The target is a flavoprotein from Bacillales.

Its sequence: MISKDYKAREISAGELVDFGYKESITGWEQGFNFAKEEGNKWDLNEVSIIPLREDEIMAILSATLVIDGKKLDNVSLFFQTFKKQEKNDWKLIRSYIETGVPKENINKIQFK

Our starting minibinder: DPSFDGARGILHMLVYMKTFTLIIAKEAKEKNASEEVKELVEELKEKFEEVKENPNDEELIEEYMELAEEILEKLD

A model of the two together, with the target as the first chain:
């Protein structure tokens, strides 16, 4: 599901963090092993799907934390590139993540 | 974000799964999938919502992945 050549870059609190396959698997395992003690939920929305190449698609999603039924004012934007392998085997190969984006700026996104 | 923790790992997993669901749905539409496959895609969307509500449930995640693989095989 995630390519072993996966590379990601996240902008968090003005700092740039690069990570790859190993860090991602570790992070998923840590998330899986944690007891979920808070009622926090995520509002996930498609912003756009962009064909980059014949076998590559970039998806742009927004993620907003929801606490007590209220969405917070900042969102994270995930730019995720998937590459199609043989037999429709889609693997995540790249991500770029912007955190702390004011939610009103998402409404200003225009294509065309 | 105040700390790196399991909540962040869960977010990245959910974003991955949401994106994968969207890709599968778009592939089914572009390939004019059968009614059977279209129904499986709707089931996949529902299964993802279940995972989102219980993201540490291994069986839900496995069921999601198995259903996604089944759909992709039928689109091949």

Every structure and binding effect here is a computed prediction, not a measurement.

We begin with F4L, G9E, L14R and K52R in the binder, which are predicted to destabilize the complex. R52 gains a hydrogen bond to the backbone of target W42, but position 14 stops packing against that tryptophan, and position 4 leaves target G27, which E9 now meets. Charge may be a poor trade for nonpolar contact here. The starting design remains the template, our running best.

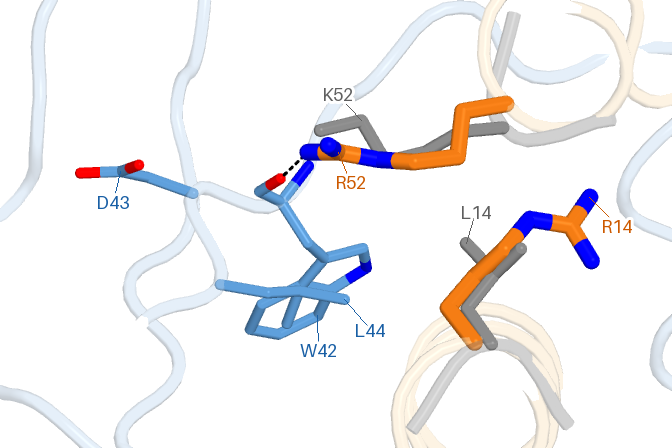
K52R and L14R beside target W42, D43 and L44, with old side chains gray, new ones orange and target residues blue. The close-ups each come from a single predicted structure, whose polar contacts are dashed; only those that persist from model to model count as bonds in the text.

After R8Q, E30M and D76Q, predicted affinity is about unchanged, and the template stays. Q8 gives up a salt bridge with target E10, Q76 adds a hydrogen bond to the backbone of target K87, and position 30 remains unengaged. Either these polar contacts matter little or they offset each other.

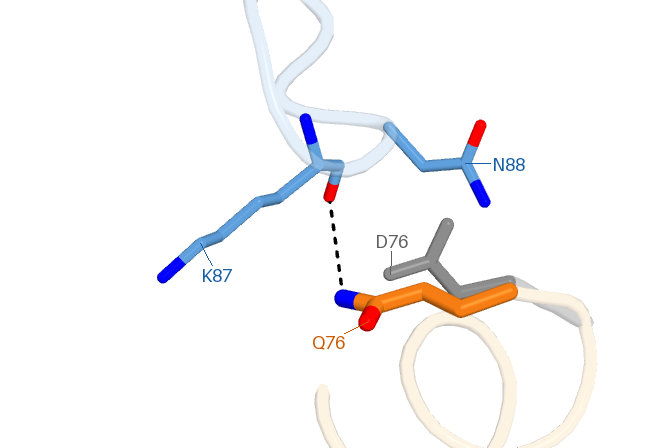
D76Q with target K87 and N88.

What V15F, F48L and E53H do to modelled binding is reduce it sharply. In the template, V15 rests on target F78, F48 meets target L44, and E53 pairs with target K41. This variant cannot be placed reliably on the target, so we have no new contacts to explain the loss.

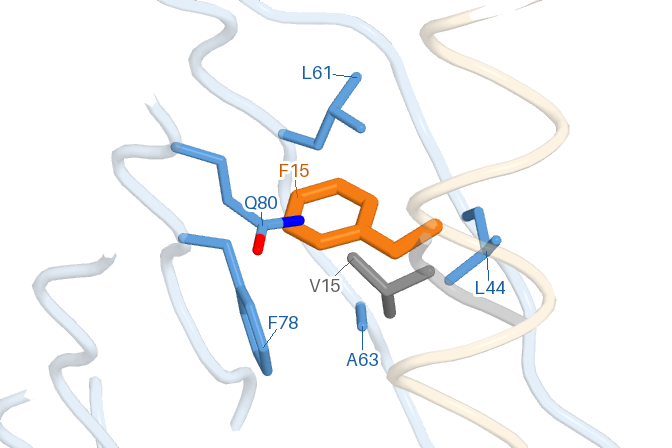
V15F with target L44, L61, A63, F78 and Q80.

P2V, K26Q, E27L and N56G are predicted to stabilize the complex. L27 keeps contact with target W90 and adds target I57, a nonpolar pair that plausibly suits leucine better than glutamate. V2 reaches target V17 and F19, while Q26 still lies against target I49. Hydrogen bonds to target Q80 and N88 disappear. We cannot apportion the credit, and all four substitutions enter the template.

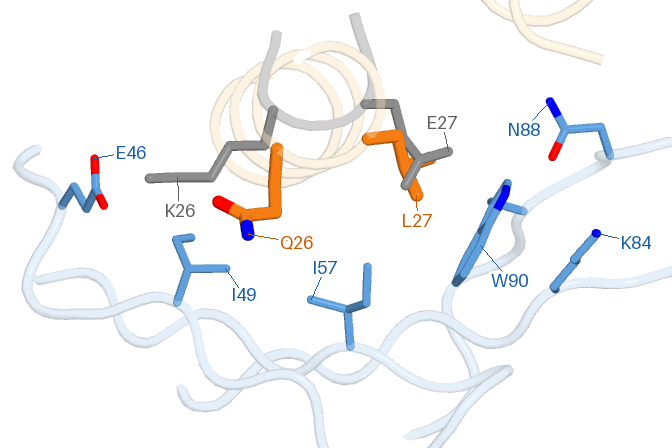
E27L and K26Q with target residues including I49, I57 and W90.

Expected affinity after I10F, I23F, E58V and M65L is lower than the new template's. F10 extends to target N40 and W42, but L65 loses target M1. F23 trades target F82 for target W90, and binder L27 loses that tryptophan, suggesting that the ring displaces its neighbor.

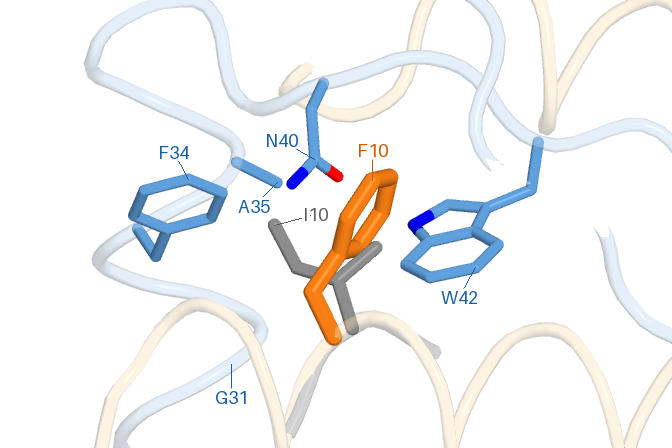
I10F with target G31, F34, A35, N40 and W42.

Relative to the template, V2I, R8Y and L11S reduce predicted binding. L11 touches both target W42 and F78, whereas the small, polar serine keeps only the tryptophan, probably leaving a hydrophobic space underfilled. I2 also loses target V17 and F19, and Y8 replaces the salt bridge to target E10 with a hydrogen bond and packing.

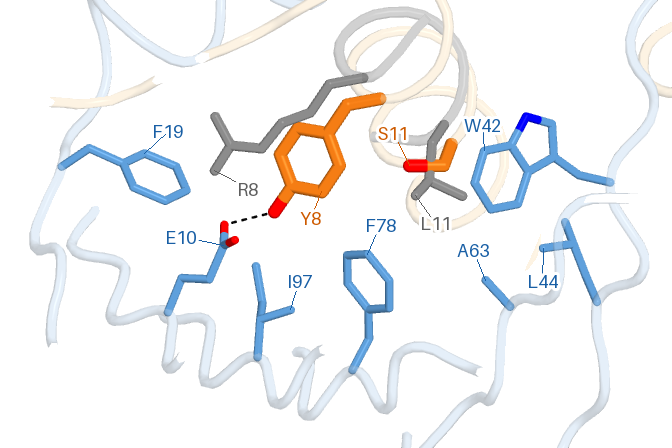
L11S and R8Y with target residues including E10, W42 and F78.

F4V, V15F, K52L and L72Q greatly destabilize the modelled complex. F15 gains target L44 and L61 but leaves target Q80, while binder T19 and L22 both lose target L61. Perhaps the ring crowds the neighboring helical turns away. Meanwhile V4 drops the phenylalanine's contacts, and position 72 switches hydrogen-bond partners from target N88 to target W90.

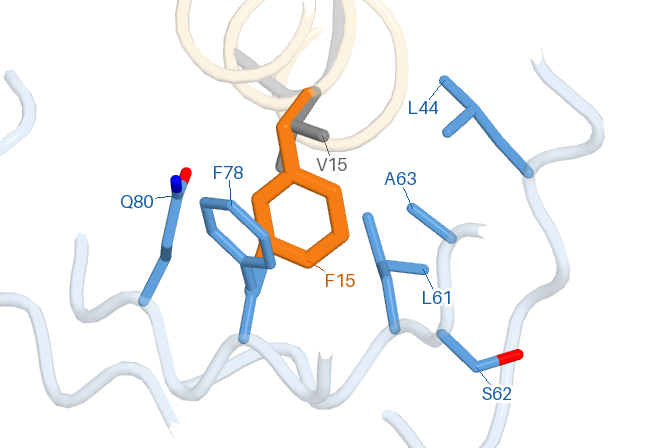
V15F with target L44, L61, S62, A63, F78 and Q80.

With D1K, V15F and L27A, computed affinity falls steeply. F15 touches more of the target than valine does, yet binder K18 loses target L44 and L61, and binder Y16 loses target L92. Again, bulk seems to come at the neighbors' expense. Shortening L27 also removes its packing on target I57 and W90.

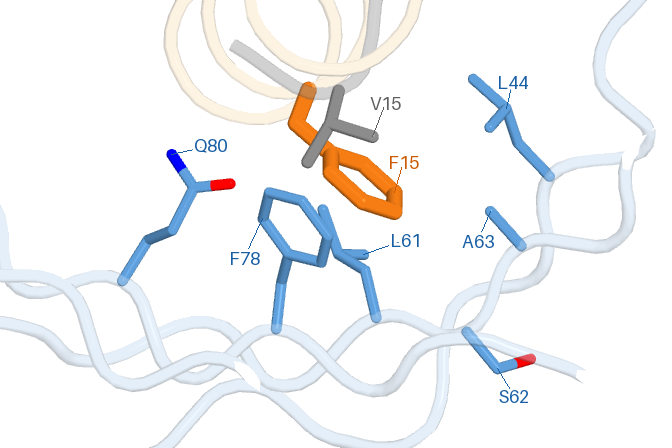
V15F among target residues including L44, L61, A63 and F78.

The variant with L14I, V15L, P55N and I61M is predicted to bind far more weakly than the template. I14 settles against target W42 and L44, and L15 gains target L44, L61 and A63 while leaving target Q80. Binder F48 loses target L44, and positions 55 and 61 keep their partners. Even leucine may be too large at 15, although it is not tested alone.

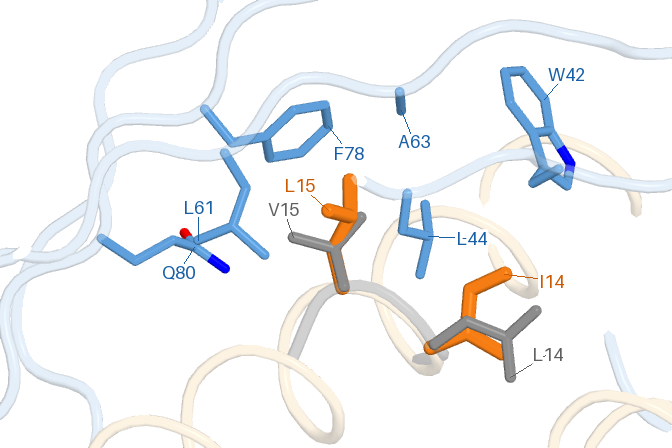
V15L and L14I with target W42, L44, L61, A63, F78 and Q80.

K52R, E58Q and D76E leave the complex's predicted stability essentially unchanged, so we keep the template. R52 hydrogen-bonds to the backbone of target W42, Q58 lets go of target F32, and E76 adds target K87. Since K52R is tolerated here, its companions are the likelier culprits in our first variant.

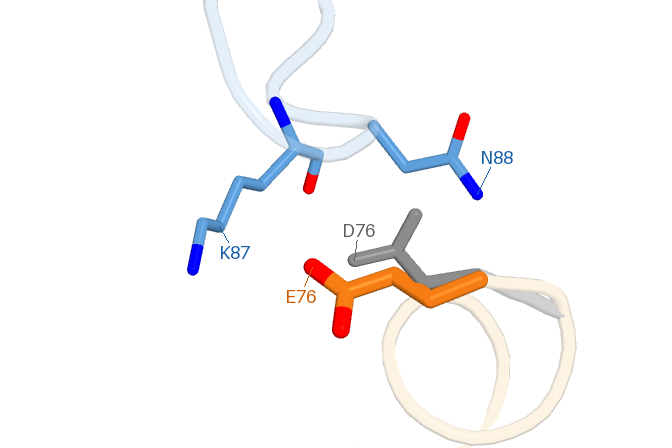
D76E with target K87 and N88.

Modelled affinity after A7L, R8L and G9L is reduced. L7 nestles against target F34, N40, W42 and L65, and L9 covers target G27 and G31. However, the salt bridge to target E10 goes, as do binder F4's contacts. One reading is that position 9 lies too near the target helix to carry a large side chain comfortably.

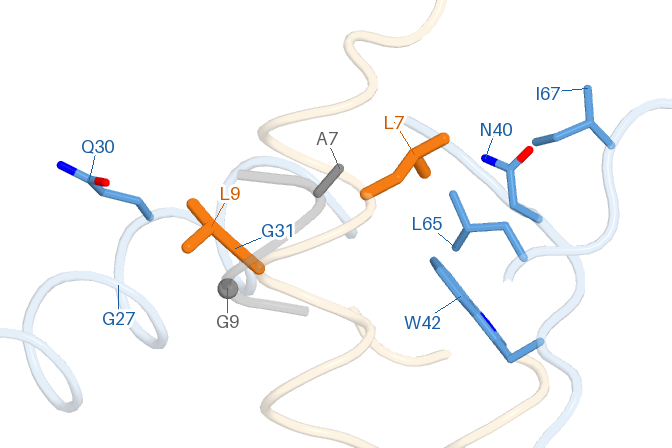
A7L and G9L with target residues including G27, G31, N40 and W42.

What G6H, L22G and K31S do to predicted binding is weaken it. H6 gains packing on target Q30 and F34, but G22 surrenders the leucine's hold on target E46, I49 and L61. Glycine also tends to destabilize helices, so the cost may involve both packing and shape.

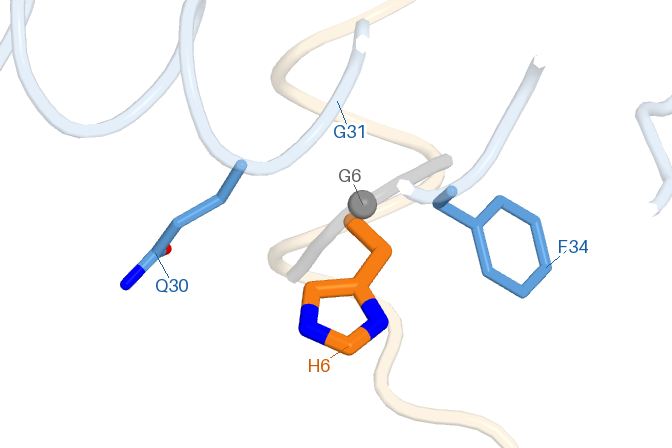
G6H with target Q30, F34 and G31.

G9R, M13Y and L72Q are expected to destabilize the complex severely. R9 hydrogen-bonds to target Q30, Y13 stays on target W28, Q72 bonds to the backbone of target W90, and binder F4 disengages. These contacts do not readily explain so large a loss, though both a bigger residue at 9 and L72Q have appeared in earlier losing variants.

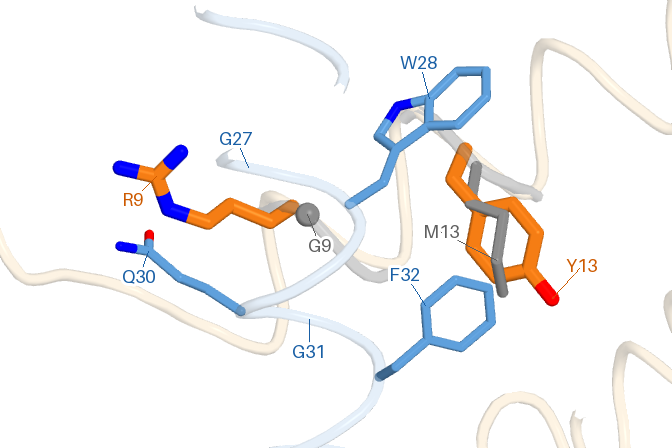
G9R and M13Y with target G27, W28, Q30, G31 and F32.

After K18F, T19S and I23V, predicted affinity improves. F18 retains the lysine's contacts with target L44 and L61 and extends to target N45 and E46. S19 hydrogen-bonds to target Q80, V23 keeps target I57 and F82, and binder Y16 gains a hydrogen bond to the backbone of target M1. A ring plausibly suits those leucines better than a charged side chain, and its smaller neighbors may help the helix settle. The three substitutions join the template together.

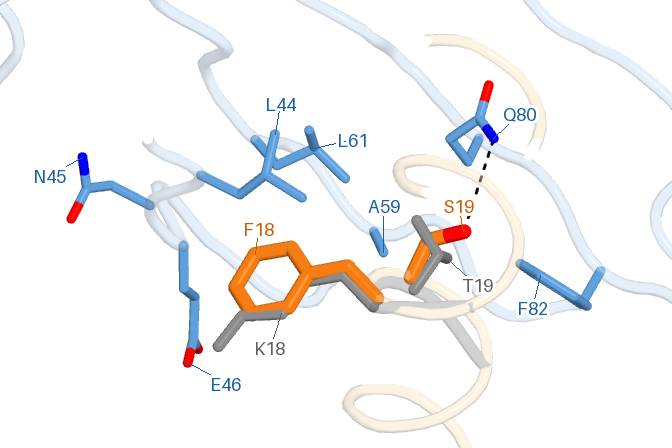
T19S and K18F with target residues including L44, E46, L61, Q80 and F82.

Against this template, G6S, R8K, E58K and L75E do essentially nothing to computed binding, and are not kept. K8 preserves the salt bridge with target E10, S6 meets target F34, and E75 only grazes target N88. Position 58 stays on target F32 despite the charge reversal, suggesting that its charge matters little.

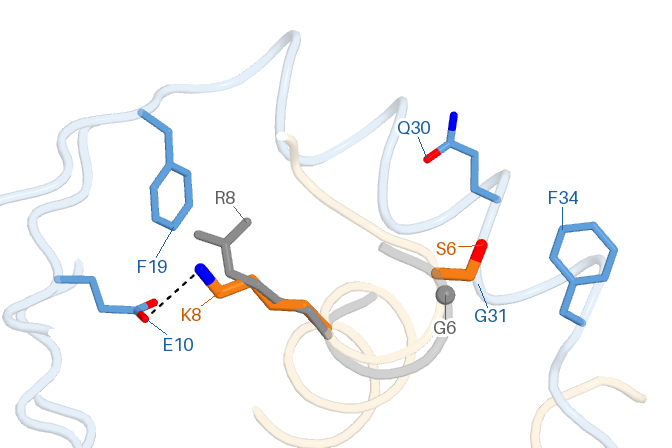
G6S and R8K with target E10, F19, Q30, G31 and F34.

D5N, L22I and G56N leave the modelled complex about as stable as the template's, and are not kept either. I22 retains target E46 and I49 and adds target A59, while N56 meets target F32 and binder I10 loses target F34. The exchanges appear to balance.

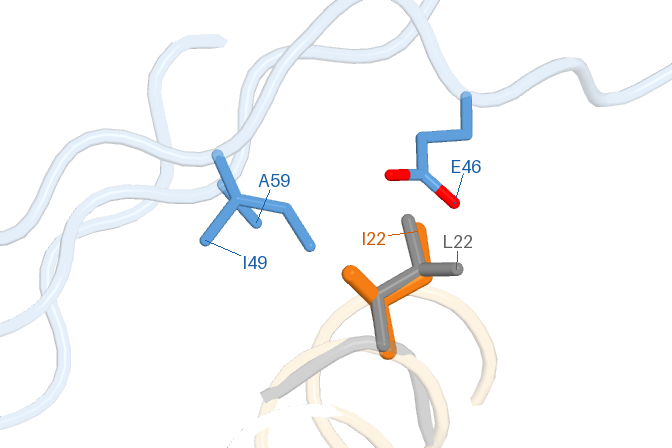
L22I with target E46, I49 and A59.

The best design therefore carries P2V, K18F, T19S, I23V, K26Q, E27L and N56G. It is predicted to bind far better than the start, with a confidently modelled interface.

Its sequence: DVSFDGARGILHMLVYMFSFTLVIAQLAKEKNASEEVKELVEELKEKFEEVKENPGDEELIEEYMELAEEILEKLD

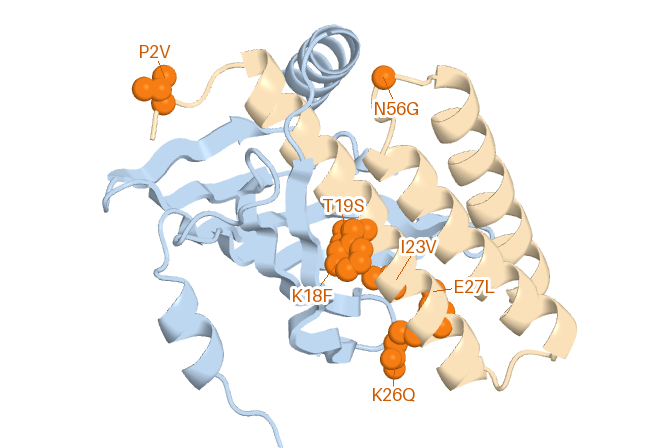
The final complex, with the target pale blue, the binder pale orange and side chains that differ from the start as orange spheres.

So what does this target want? Substitutions always came in groups, so preferences at single positions are inferences. The predictions favor a largely hydrophobic face on the binder's first helix: I10 against target G31, F34 and A35, L11 on target W42 and F78, and a compact V15 against target L61, F78 and Q80. Binder H12 and Y16, never varied, add contacts with the target's aromatic rings.

Further along, they favor an aromatic residue at 18 over target L44 and L61, a small hydroxyl at 19 for target Q80, and aliphatic residues at 22, 23 and 27 for the patch around target I49, I57, F82 and W90. Binder positions 8, 58 and 76 seem to accept several polar side chains.

They disfavor enlarging binder V15 above all, and also count against bulk at 9 or 23, glutamine at 72, and trimming the leucines at 11, 22 or 27. Extra contacts from one side chain appear to be worth little when its neighbors lose theirs.